# Reading a nanobody interface on glycerate kinase

A tryptophan offers its broad aromatic ring from a strand of our target, glycerate kinase from Shewanella (possibly just one domain of it). What should a nanobody bring to the surface around it? Every structure and outcome here comes from computer prediction, with no laboratory measurement behind it.

Target sequence: MQYRIYILDVSPWGCGFQGEVAAQCDNGAPVWFYYQGNDQQAKQRFPINQWVTVELFGRLAKANLQTDIIEHRQSLQFPKHNCHFEASGQIVEITQTPDDTVYLLRSSFTLPFDNELGTSPISRGHWVNVTGELWATNWQT

Starting nanobody: QVQLQESGGGLVQAGGSLRLSCAASGSIVSNNAVTWYRQAPGKQREWVATMGADGSTMYASSVEGRFTLSRDNAKNTVYLQMNSLKPEDTAVYYCNLLIGEVHYWGQGTQVTVSS

Predicted starting complex, target first:
Amino acid sequence: MQYRIYILDVSPWGCGFQGEVAAQCDNGAPVWFYYQGNDQQAKQRFPINQWVTVELFGRLAKANLQTDIIEHRQSLQFPKHNCHFEASGQIVEITQTPDDTVYLLRSSFTLPFDNELGTSPISRGHWVNVTGELWATNWQT
Amino acid sequence: QVQLQESGGGLVQAGGSLRLSCAASGSIVSNNAVTWYRQAPGKQREWVATMGADGSTMYASSVEGRFTLSRDNAKNTVYLQMNSLKPEDTAVYYCNLLIGEVHYWGQGTQVTVSS
């Protein structure tokens, strides 16, 4: 899924092939994401103070059912001030691939994720809280 | 239409504190992200901190732990509390409001930190 985001900062980790990006969605919501790949290519792909289109994916994610029926919430937050996210919303799509199951969360920001660390059965229509890491995908092609 | 006014800049000794204000028209602060940037002479504009509409905050690594965002929705104002100021923090500070994909800028307020 592609997202239009405004680049605030790019912070390489120093190894030359990983780093993180601080950005804003078109609704102003803050977004942090990791990239894996060449740092110079990342700076060109994610130029500071410009709008770009990016594919984002929630990895090492864990979804749990929301238990508070009054507070069915749709949010995306980065409480550790890094690319670890906490999101809430409704599962609207589940896609089986030969390699993975991909869950689509409708939140303030629609997000695909892998539920790799999930321990509960999750179905379309469920309201969930999701934690995980946000990553740029398919950005080096 | 959209009006942003920064205030609270000035001259301060290293280790001192300042509080910047970004006042906006209407209920815009509670509904949209507000971002602080800074620009020193001869340098590119640098992201400092962002408060999302939901009250979430993000800080650049150079200021985390020293700068704190807050807001007063009744006054439609976002504050940047700047503590433990360093000469490297000397810059014109701008607030920015994002509505849709359009960025609105204030005129800036000068912060000067002397050694």

That tryptophan is W51, and the site also includes the target's R4, Y6, W32 and H81. All changes are in the nanobody, which is numbered sequentially rather than by an antibody scheme. Each mutant is built on the running best and compared with it.

## 1. Position 59

What does Y to I at position 59, in CDR2, do? It is predicted to stabilize the complex greatly. Tyrosine rests against the target's H81; isoleucine keeps that contact and adds a backbone hydrogen bond to it. The smaller side chain may let the main chain settle closer. This mutant becomes the running best.

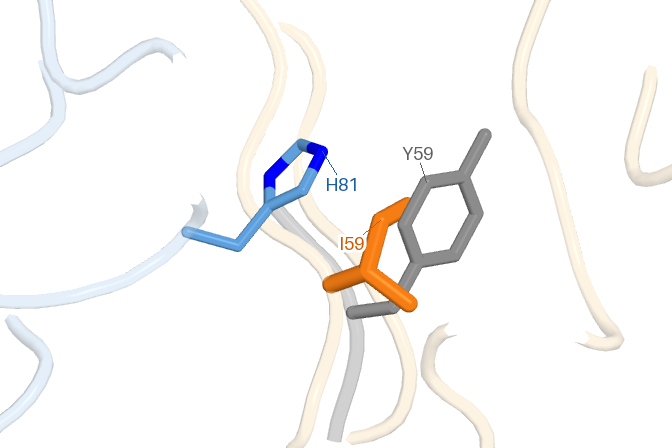
Y to I at position 59 beside the target's H81, with the old side chain gray, the new one orange and target residues blue. The close-ups each come from a single predicted structure, whose polar contacts are dashed; the text counts only contacts that most of the models share.

## 2. Position 100

How about G to S at position 100, in CDR3? The change is predicted to destabilize the complex. Glycine grazes the target's D26 and W51, whereas serine finds no lasting contact. The nanobody's E101 now lies against D26, an uneasy pairing of negative charges. Perhaps the loop needs glycine's flexibility, and G100 stays.

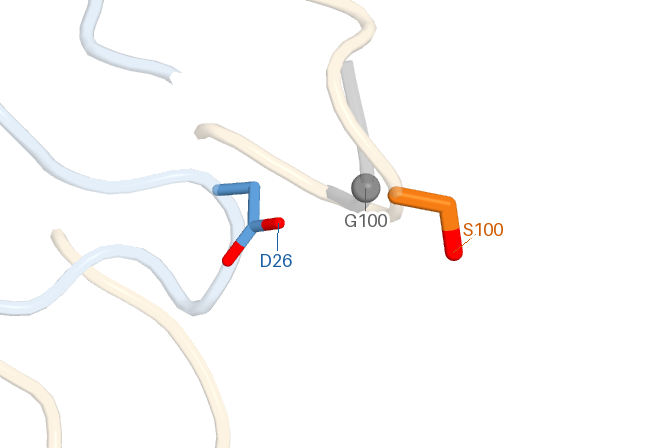
G to S at position 100, with the target's D26.

## 3. Position 58

What follows from M to G at position 58, in CDR2? A large destabilization is predicted. Methionine covers the target's A22, P30, V31 and W32, while glycine only brushes P30, W32 and H81. The nanobody also loses T50's contact with Q24 and I59's hydrogen bond. Removing the side chain probably uncovers a hydrophobic patch, so methionine remains.

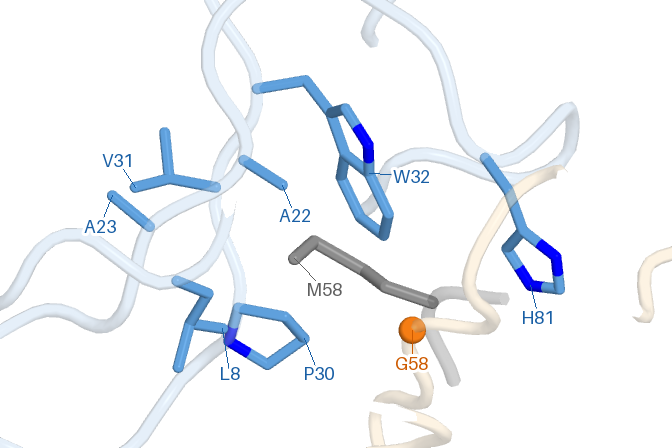
M to G at position 58, among the target's L8, A22, A23, P30, V31, W32 and H81.

## 4. Position 103

Where does H to M at position 103, in CDR3, lead? The complex is predicted to be far less stable. Both side chains meet the target's Y6, so the local contacts explain little. Elsewhere, the nanobody's I59 loses its hold on H81, suggesting a shift in the whole fit. The running best stands.

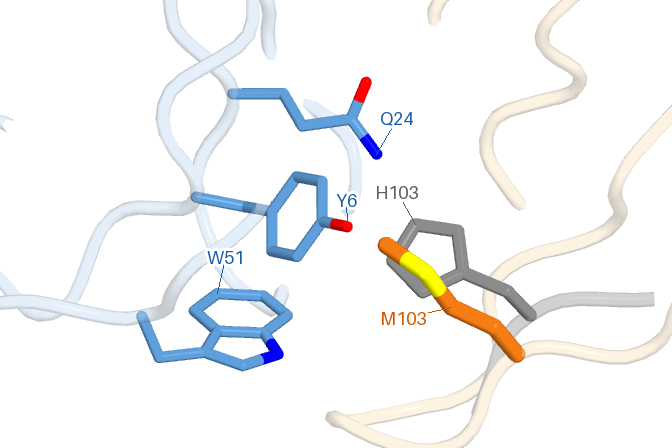
H to M at position 103, with the target's Y6, Q24 and W51.

## 5. Positions 100 and 103

What if G to N at position 100 accompanies H to F at position 103? Together they are predicted to destabilize the complex. Phenylalanine reaches the target's W51 as well as Y6, but asparagine, like serine, loses glycine's light contacts. The nanobody's E101 again meets D26, while T50's contact with Q24, M58's with V31 and I59's hydrogen bond disappear. The serine result makes position 100 a suspect, though the effects cannot be separated. Neither change is kept.

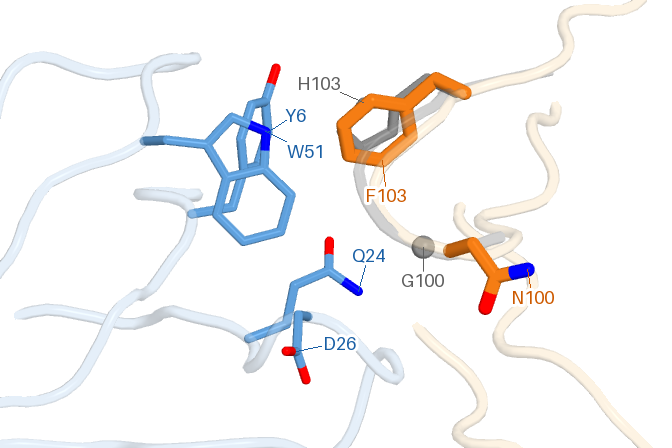
G to N at position 100 and H to F at position 103, with the target's Y6, Q24, D26 and W51.

## 6. Position 58

How does M to I at position 58 fare? The prediction is a more stable complex. Isoleucine retains the target's P30 and W32, gives up A22 and V31, and gains F78. A stiffer, branched hydrophobic side chain may fit these rings better than flexible methionine. The change joins the running best.

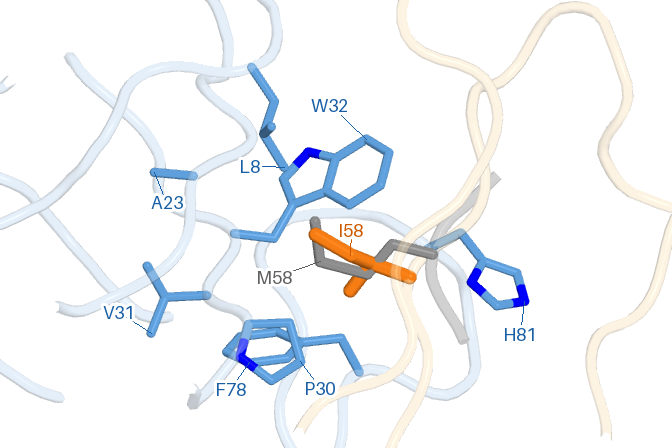
M to I at position 58, among the target's L8, A23, P30, V31, W32, F78 and H81.

## 7. Position 101

What comes of E to L at position 101, in CDR3? It is predicted to destabilize the complex severely. Glutamate lies against the target's W51 and forms a salt bridge with R4, despite the like charge of nearby D26. With leucine, the nanobody cannot be placed reliably. The lost charge pairing is a likely cause, and E101 stays.

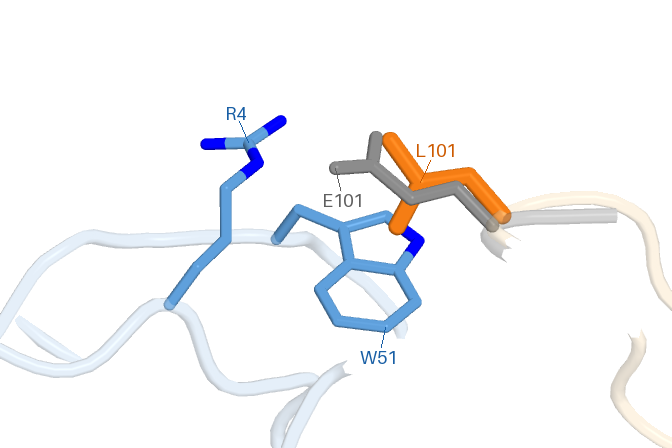
E to L at position 101, overlaid on the earlier design's pose, with the target's R4 and W51.

## 8. Positions 50 and 101

And T to S at position 50, in CDR2, together with E to L at position 101? Again, strong destabilization is predicted. Threonine only skims the target's L8, Q24 and P30, while glutamate supplies the bridge to R4. The mutant's placement is uncertain, as with leucine alone, so we learn little about serine. Both changes are dropped.

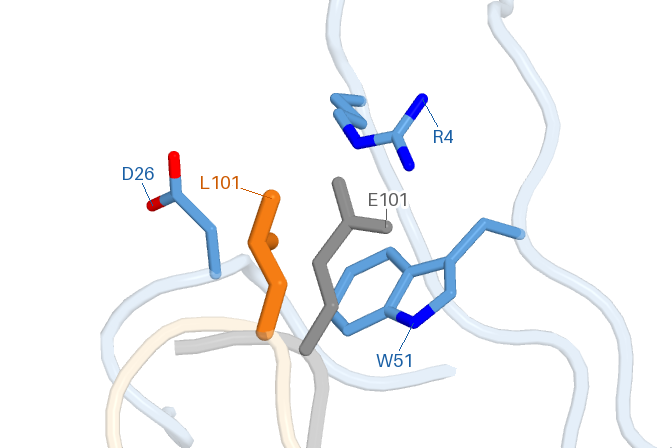
E to L at position 101, with the target's R4, D26 and W51.

## 9. Positions 33 and 103

What happens with A to G at position 33, in CDR1, plus H to F at position 103? The pair is predicted to stabilize the complex. Alanine sits against the target's G28; glycine lightly touches Q24, N27 and G28. Phenylalanine adds W51 to histidine's contact with Y6, plausibly suiting that aromatic pair. The nanobody's S56 gains Q77, while its T35 loses a hydrogen bond to Q24. Neither change can claim the credit alone, and both enter the running best.

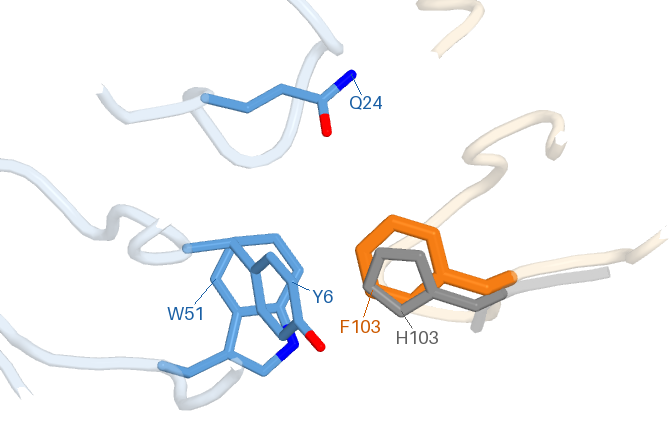
H to F at position 103, with the target's Y6, Q24 and W51.

## 10. Position 33

What about G to D at position 33? A much less stable complex is predicted. Glycine lies close to the target's Q24, N27 and G28, but the aspartate mutant has no dependable modelled position. A larger, charged side chain may be hard to accommodate there. Glycine remains.

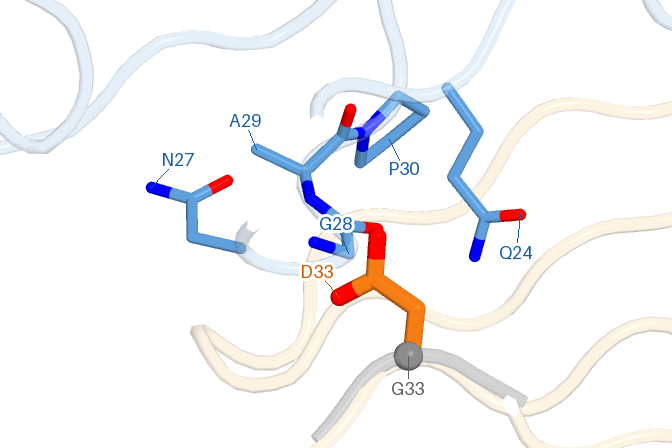
G to D at position 33, overlaid on the earlier design's pose, with the target's Q24, N27, G28, A29 and P30.

## 11. Position 101

How does E to L at position 101 behave in the current running best? It is once more predicted to destabilize the complex greatly. Glutamate now touches the target's D26 as well as R4 and W51, yet leucine again leaves the placement unresolved. Relieving the repulsion apparently cannot repay the lost salt bridge, so E101 is retained.

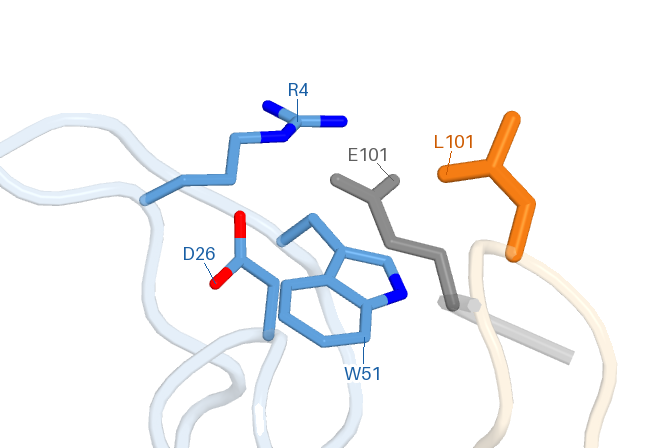
E to L at position 101, overlaid on the earlier design's pose, with the target's R4, D26 and W51.

## 12. Positions 56 and 98

What do S to I at position 56, in CDR2, and L to I at position 98, in CDR3, achieve? Their predicted effect is to destabilize the complex. I56 adds the target's P30 to Q77, and I98 adds D26 to Q24 and W51. The nanobody's G33, T35 and G100 gain hydrogen bonds to N27, Q24 and D26 respectively, while T50 loses Q24. These mostly added contacts do not explain the decline, and the pair is discarded.

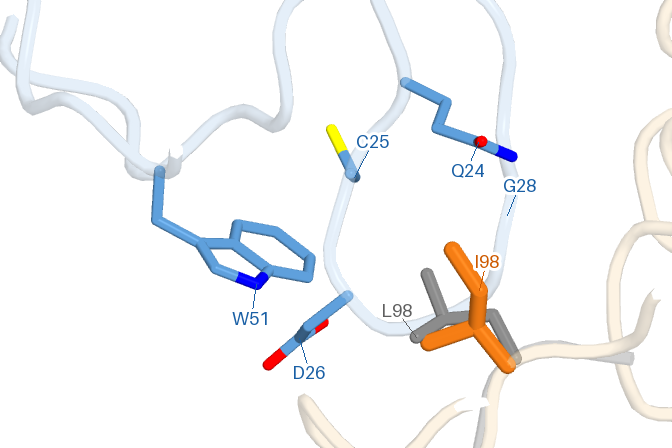
L to I at position 98, with the target's Q24, C25, D26, G28 and W51.

## 13. Position 101

What results from E to R at position 101? The complex is predicted to be heavily destabilized, and no trustworthy pose emerges. Arginine could in principle pair with the target's D26, but it replaces the salt bridge to R4 with a like charge. R4 seems to be the partner that matters, and glutamate stays.

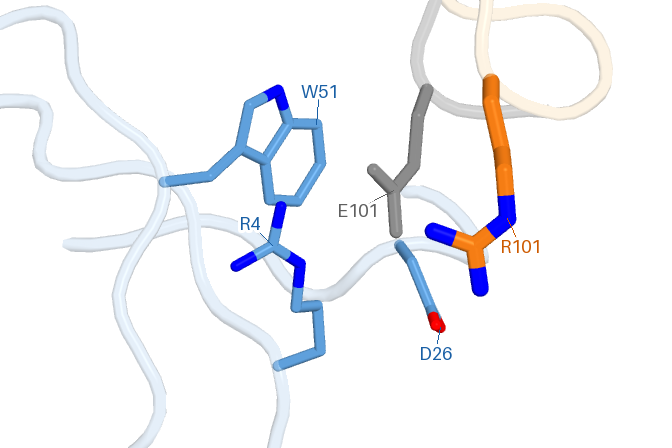
E to R at position 101, overlaid on the earlier design's pose, with the target's R4, D26 and W51.

## 14. Position 58

What does I to V at position 58 bring? A sharp loss of stability is predicted. Valine touches the same target residues, P30, W32 and F78. The nanobody even gains hydrogen bonds from G33 to N27 and T35 to Q24, plus a T50 contact with P30. The contacts do not account for this outcome, though shorter valine may fill the patch less completely. Isoleucine is kept.

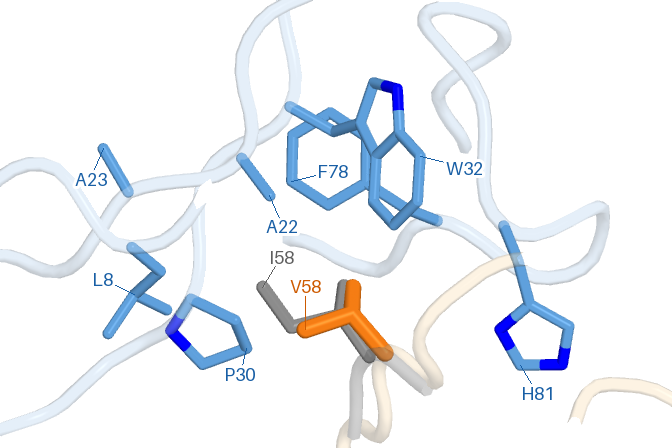
I to V at position 58, among the target's L8, A22, A23, P30, W32, F78 and H81.

## 15. Positions 59 and 103

What if we make I to Y at position 59 and F to H at position 103? Restoring these starting residues is predicted to destabilize the complex. Tyrosine touches the target's H81 without the backbone hydrogen bond, and histidine keeps Y6 but loses W51. The nanobody's T35 regains its bond to Q24. Either change may contribute, and neither is adopted.

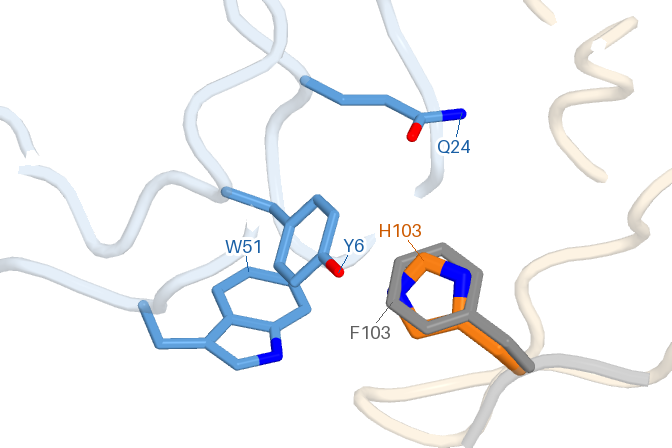
F to H at position 103, with the target's Y6, Q24 and W51.

## What does this target want?

The overall best is mutant 9, carrying G33, I58, I59 and F103. Its interface is modelled confidently, and its complex is predicted to be far more stable than the starting one.

Final nanobody: QVQLQESGGGLVQAGGSLRLSCAASGSIVSNNGVTWYRQAPGKQREWVATMGADGSTIIASSVEGRFTLSRDNAKNTVYLQMNSLKPEDTAVYYCNLLIGEVFYWGQGTQVTVSS

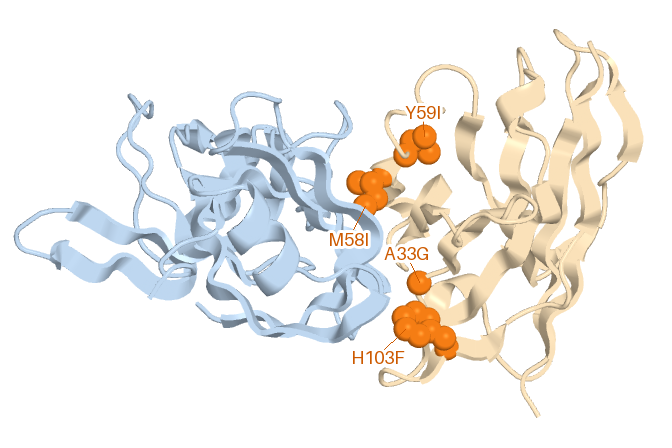
The whole final complex, with the target pale blue, the nanobody pale orange and side chains that differ from the start as orange spheres.

The predictions favor glutamate at nanobody position 101, paired with the target's R4. They favor isoleucine at 58, against P30, W32 and F78, and at 59, where the backbone bonds to H81. Phenylalanine at 103, spanning Y6 and W51, is favored in combination with glycine at 33. The nanobody's W47, never varied, covers the target's L8, D9, A22 and W32, while its L98 meets Q24 and W51.

The predictions argue against leucine or arginine at 101, glycine or valine at 58, aspartate at 33, methionine at 103, and serine or probably asparagine in place of G100. They favor keeping the charge pair and a snug hydrophobic fit over simply accumulating contacts.